# Tuning a nanobody against ribosomal protein uL23

The target is the bacterial large ribosomal subunit protein uL23.

Target sequence: MNKFDVIIKPLVTEKSMAEMENNKYTFQVAKNATKPEIKSAVEEIFNVKVEKVTTMNVRGKKKRQGATFGFTPSWKKAIVKLKEGSNTIEFFDSIQ

Starting nanobody (VHH), numbered sequentially along the chain: EVQLVESGGGLVQPGGSLRLSCAASGFTFDRYHMSWVRQAPGKGLEWVAVISLGGKVTDYVDSVKGRFTISRDNAKKSLYLQMNSLRAEDTAVYYCARLPFPSGPLSGLAIDVRGQGTLVTVSS

All structures, and all gains, losses and ties in binding, are computed rather than measured.

## Trial 1

The binder's H33, in CDR1, rests against target I45 and F46, and its S52, in CDR2, against I45. Does H33Y with S52I reduce predicted binding?

Prediction: Yes, it reduces it, so the starting design remains the running best. The variant cannot be placed reliably on the target. Larger side chains may crowd target I45, but neither substitution can be blamed alone.

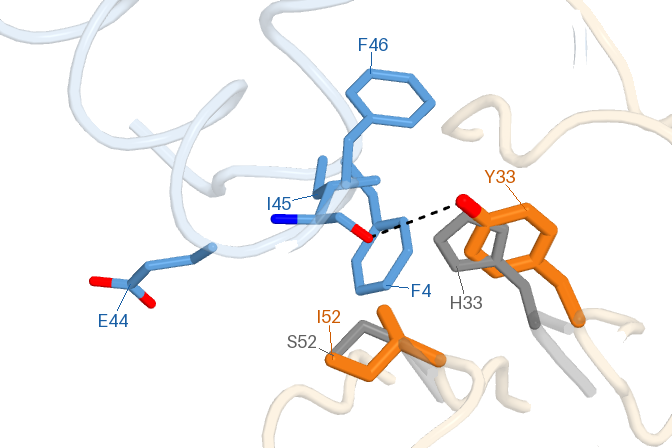
H33Y and S52I near target F4, E44, I45 and F46, with old side chains gray, new ones orange and target residues blue. In every panel, a dashed line is a polar contact in that particular model; only those that persist from model to model count as bonds in the text.

## Trial 2

In CDR3, S103 grazes target F4 and I8. Is modelled binding tighter or looser after S103I?

Prediction: Neither, really, and serine stays. Isoleucine finds no lasting contact, and binder V57 loses touch with target I45. The added hydrophobic surface seems to go unused.

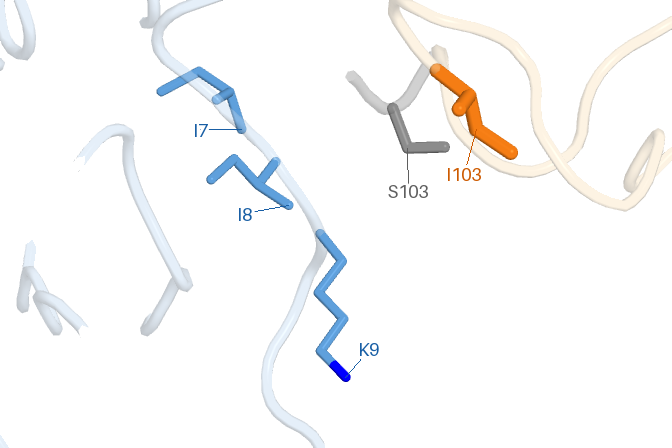
S103I beside target I7, I8 and K9.

## Trial 3

Y32, in CDR1, has no consistent contact with the target. Is the Y32L variant predicted to bind more strongly?

Prediction: Yes, it appears to, and Y32L is carried forward. Leucine only brushes target E90, but neighbouring binder H33 gains a hydrogen bond to the backbone of target I45, while binder V57 loses its I45 contact. The smaller side chain may let CDR1 settle more favorably.

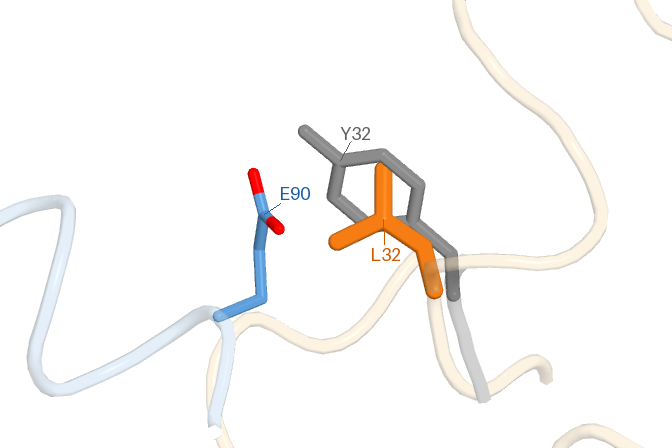
Y32L beside target E90.

## Trial 4

A110, in CDR3, makes no stable contact with the target. Does A110D lose or gain predicted affinity relative to the running best?

Prediction: It gains affinity, and A110D joins Y32L. Aspartate makes no stable contact either, so the contacts do not explain the gain. An effect on loop shape or overall charge is possible.

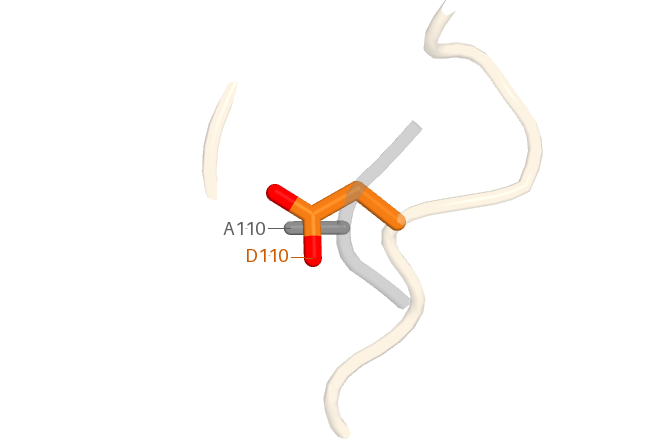
A110D, with no target residue near enough to draw.

## Trial 5

The backbone of binder T58 hydrogen-bonds to target N2, and P102, in CDR3, nestles against target F4, I45 and F46. Claim: T58V with P102T gives a better predicted binder than the running best. Agree or disagree?

Prediction: Disagree; it binds far worse and is dropped. No dependable binding position emerges. Threonine may disturb the loop and bring a hydroxyl to a hydrophobic patch, though T58V could also contribute.

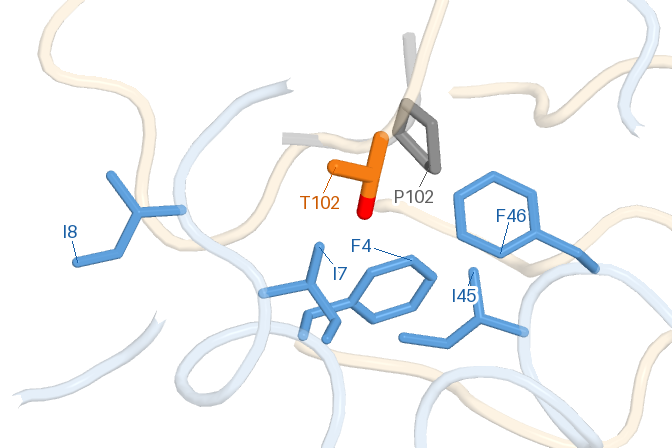
P102T among target F4, I7, I8, I45 and F46.

## Trial 6

In CDR3, F101 lies among target I7, K9, P10, F27, F46 and F91, while S103 skims I8. Does F101N with S103E reduce computed binding?

Prediction: Yes, greatly, and neither is kept. The variant's placement is too uncertain to assign contacts. A small polar asparagine probably cannot replace a phenyl ring in this largely hydrophobic pocket, although the glutamate's effect cannot be separated out.

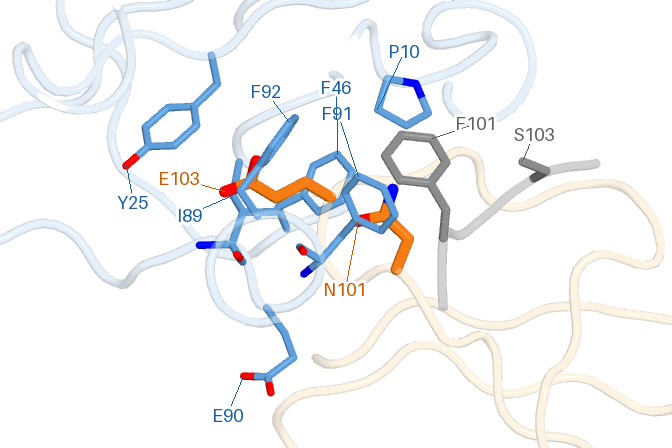
F101N and S103E, overlaid on the earlier design's pose, with target P10, Y25, F46, E90 and F91.

## Trial 7

Neither G54 in CDR2 nor G104 in CDR3 holds a contact with the target. Should we expect tighter or looser binding after G54A with G104P?

Prediction: Tighter, and both enter the running best. Binder A54 remains out of contact, P104 lightly touches target F4, and binder L53 now reaches target N47. Replacing flexible glycines may steady the loops in their bound shapes, but either substitution could be responsible.

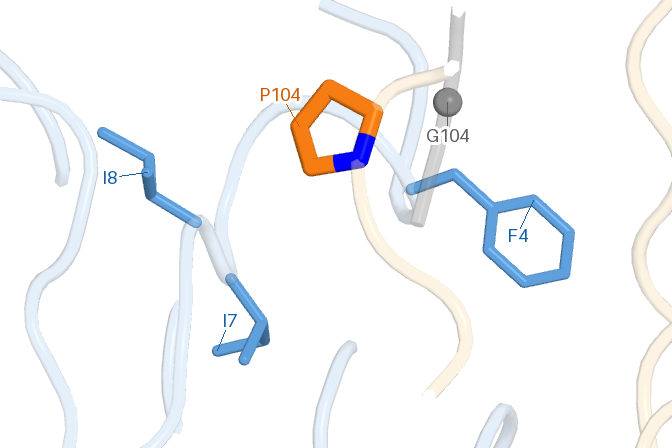
G104P near target F4, I7 and I8.

## Trial 8

P105, in CDR3, has no regular partner on the target. Is the P105S variant predicted to bind more strongly?

Prediction: No, it appears comparable, and proline stays. Serine finds no partner either, and binder L32 stops resting on target E90. Position 105 seems to contribute little directly.

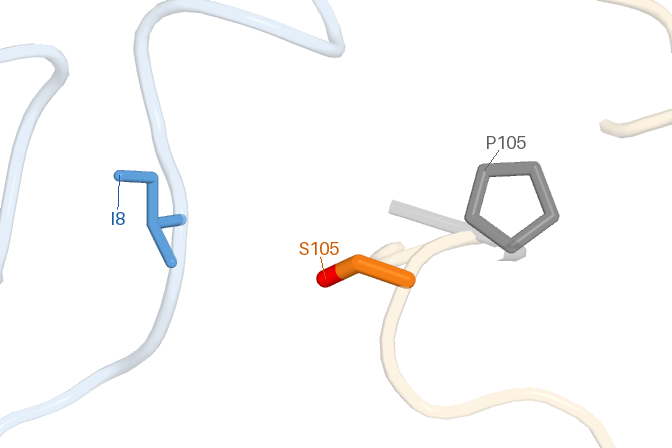
P105S near target I8.

## Trial 9

In CDR2, S52 touches target I45, and V57 lies against target K3, F4 and E44. Would S52W with V57W be expected to lose or gain affinity?

Prediction: It loses a great deal, and the running best stands. No reliable complex is modelled. Two bulky indole rings probably cannot fit where small side chains already meet the target, though one alone might cause the loss.

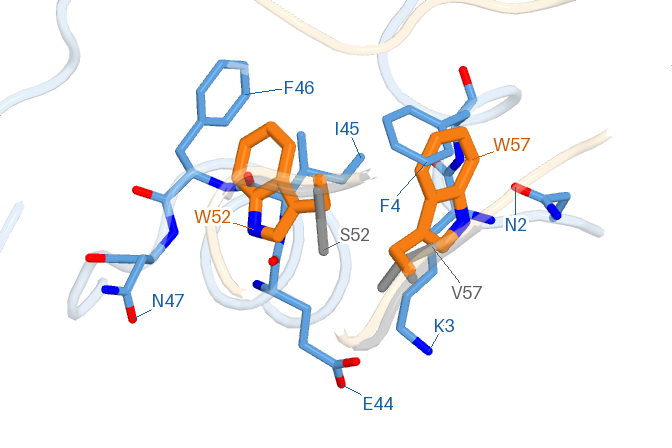
S52W and V57W, overlaid on the earlier design's pose, with target K3, F4, E44, I45 and F46.

## Trial 10

S52T adds a methyl group to the binder serine that touches target I45. Claim: this variant is a better predicted binder than the running best. Agree or disagree?

Prediction: Disagree; it binds far worse, so serine stays. Threonine keeps I45 and reaches target F4, as does binder D59. However, the hydrogen bonds from binder H33 to target I45 and from binder T58 to target N2 disappear, as does the contact of binder L32 with target E90. Even a little extra bulk here seems to shift the surrounding interface.

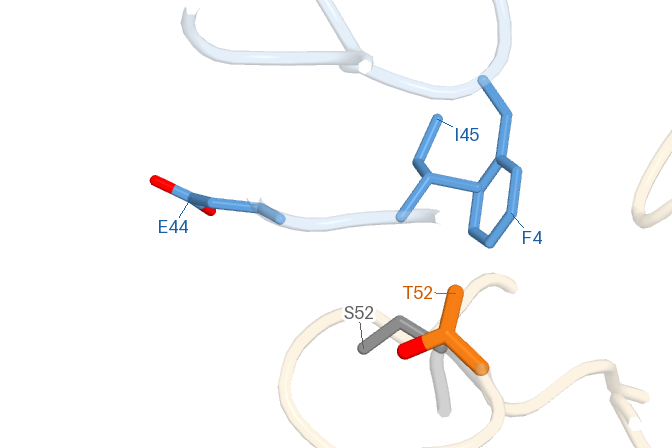
S52T beside target F4, E44 and I45.

## Trial 11

Binder H33 lies against target I45 and F46 and hydrogen-bonds to the I45 backbone. Does H33I reduce predicted binding?

Prediction: Yes, sharply, and histidine is retained. Isoleucine touches only target F46. Its side chain cannot form a hydrogen bond, which suggests that hydrophobicity alone does not replace histidine's flat ring and well-placed nitrogen.

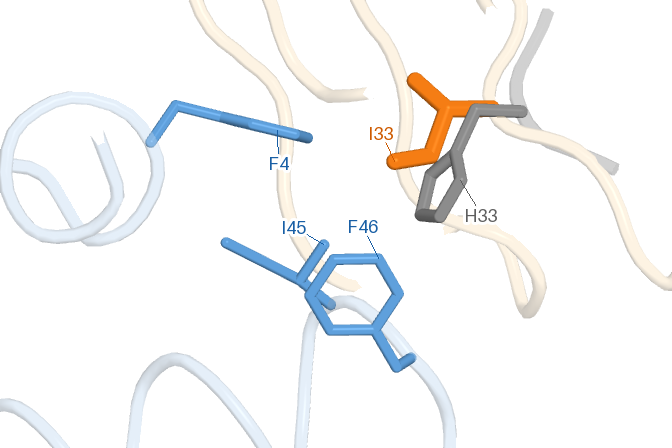
H33I near target F4, I45 and F46.

## Trial 12

Binder F101 occupies the pocket of target I7, K9, P10, F27, F46 and F91, and binder S103 just reaches target I8. Is modelled binding tighter or looser after F101Y with S103T?

Prediction: Much looser, and both are discarded. Tyrosine keeps target K9, P10, F46 and F91 but loses I7 and F27, while threonine still grazes I8. The pocket may lack room or a polar partner for tyrosine's hydroxyl, though the trial does not isolate F101Y.

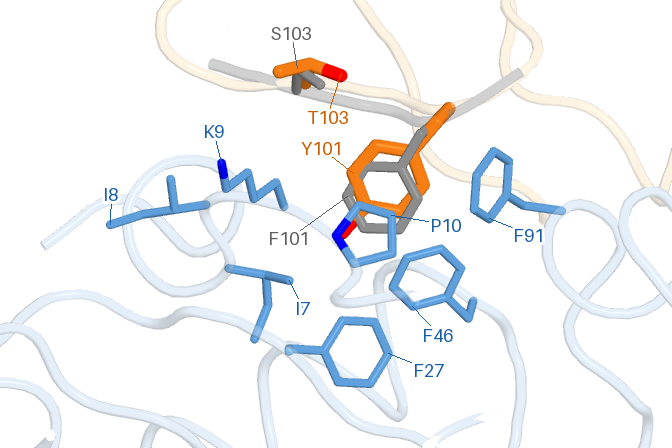
F101Y and S103T with target I7, I8, K9, P10, F27, F46 and F91.

## Trial 13

In CDR2, A54 makes no lasting contact, while V57 meets target K3, F4 and E44. Is the variant with A54S and V57A predicted to bind more strongly?

Prediction: No, it appears to bind more weakly and is set aside. Target E44 gains hydrogen bonds from binder S52 and S54 and from the backbones of binder K56 and A57. Yet A57 misses target K3 and F4, and S52 leaves target I45 for E44. The new polar bonds, which compete with water, may not repay the lost hydrophobic packing.

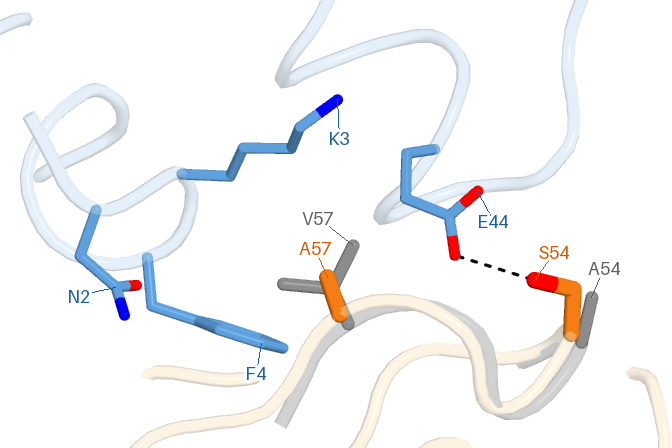
A54S and V57A near target N2, K3, F4 and E44.

## Trial 14

Binder L32 now sits against target E90, and L32Y restores the starting residue. Does predicted affinity fall or rise relative to the running best?

Prediction: It falls, so leucine stays. Tyrosine also lies against E90, leaving the loss unexplained by contacts, but the preference agrees with trial 3.

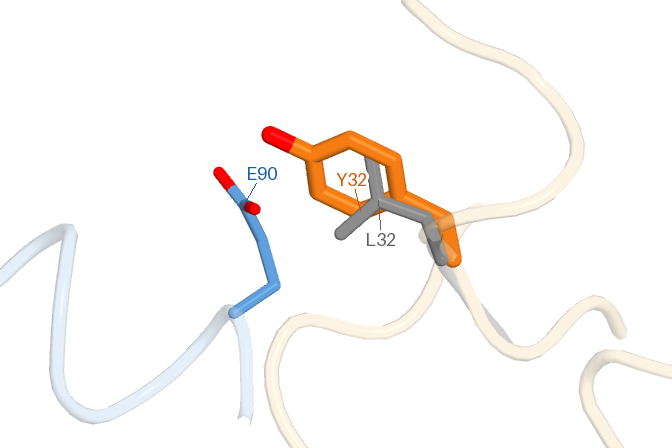
L32Y beside target E90.

## Trial 15

R31, in CDR1, lies along target E90, forms salt bridges with E90 and D93, and hydrogen-bonds to target T88. Claim: R31H improves predicted binding. Agree or disagree?

Prediction: Disagree; it binds far worse, and arginine remains. Histidine still touches E90, but the salt bridges and hydrogen bond vanish, and binder L32 loses E90. Shorter and mostly uncharged, histidine probably cannot satisfy this acidic patch.

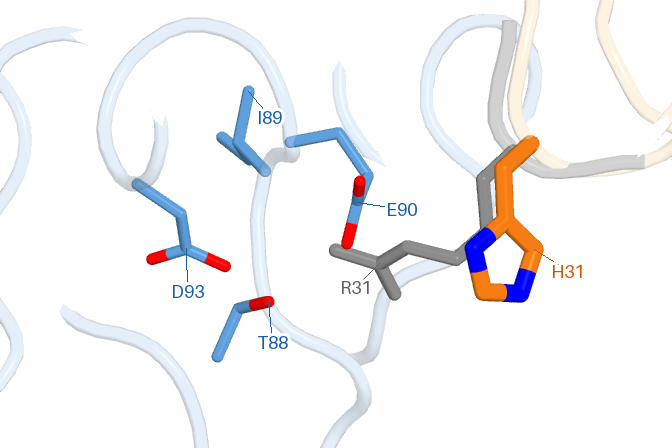
R31H with target T88, I89, E90 and D93.

## Trial 16

Binder P102 fits against target F4, I45 and F46. Does P102M reduce computed binding?

Prediction: Yes, by a wide margin, and it is not kept. Methionine retains those contacts and adds target I7. Binder H33 gains target F4, while binder L53 loses target N47. The contacts alone hardly explain such a loss, so proline's restraint on the backbone may matter more than extra reach.

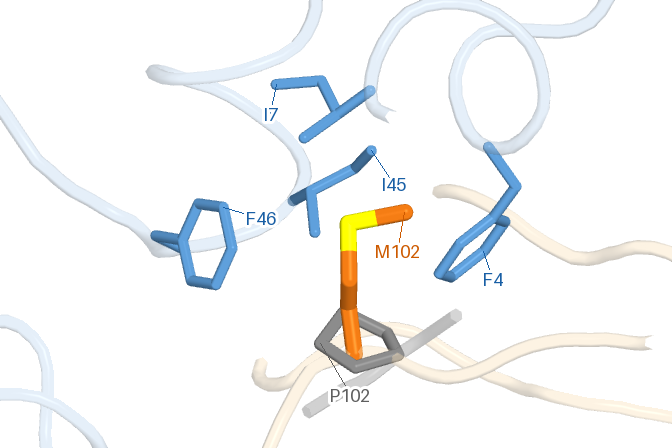
P102M among target F4, I7, I45 and F46.

## Trial 17

Binder L32 contacts target E90, and binder P102 contacts target F4, I45 and F46. Should we expect tighter or looser binding after L32F with P102I?

Prediction: Far looser, leaving the running best unchanged. Phenylalanine keeps E90, and isoleucine trades target I45 for I7. Again binder H33 gains target F4 and binder L53 loses target N47. The resemblance to trial 16 points to the missing proline, without excluding a cost from L32F.

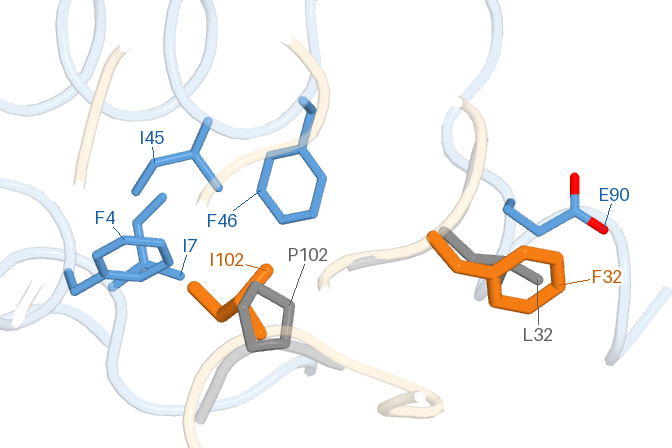
L32F and P102I with target F4, I7, I45, F46 and E90.

## Trial 18

P102V puts a similarly sized residue in place of the binder proline that meets target F4, I45 and F46. Is this variant predicted to bind more strongly?

Prediction: No, it appears to bind much more weakly, and proline stays. Valine keeps only target F4. Matching size and hydrophobicity seems insufficient without the ring that shapes the loop.

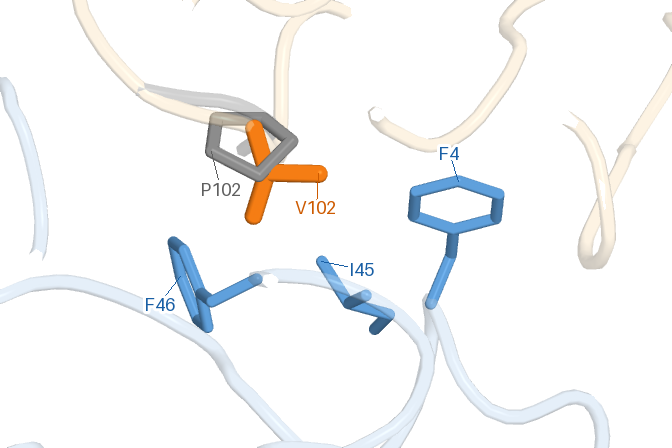
P102V near target F4, I45 and F46.

## What the target wants from a binder

The overall best design carries Y32L, G54A, G104P and A110D. It is predicted to bind far better than the start, with a confidently modelled interface.

Final sequence: EVQLVESGGGLVQPGGSLRLSCAASGFTFDRLHMSWVRQAPGKGLEWVAVISLAGKVTDYVDSVKGRFTISRDNAKKSLYLQMNSLRAEDTAVYYCARLPFPSPPLSGLDIDVRGQGTLVTVSS

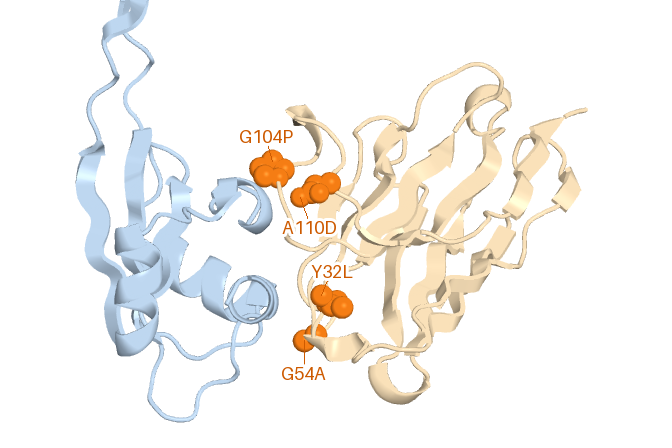
The final complex, with the target pale blue, the binder pale orange and the side chains from Y32L, G54A, G104P and A110D as orange spheres.

The predictions favor a hydrophobic centre, with binder F101 filling the pocket around target I7, F27, F46 and F91, and a rigid P102 against target F4, I45 and F46. Beside it, they favor binder H33 for its hydrogen bond to the target I45 backbone, a small serine at 52, and aliphatic V50, L53 and V57 covering target F4 and F46. The target's acidic E90 and D93 suit the long, positive side chain of binder R31.

The predicted gains come from positions with little or no initial contact: leucine at 32, aspartate at 110, and alanine at 54 paired with proline at 104. The predictions argue against enlarging binder S52, replacing R31, H33 or P102, and probably against adding polarity at 101 or trading CDR2 packing for hydrogen bonds to target E44.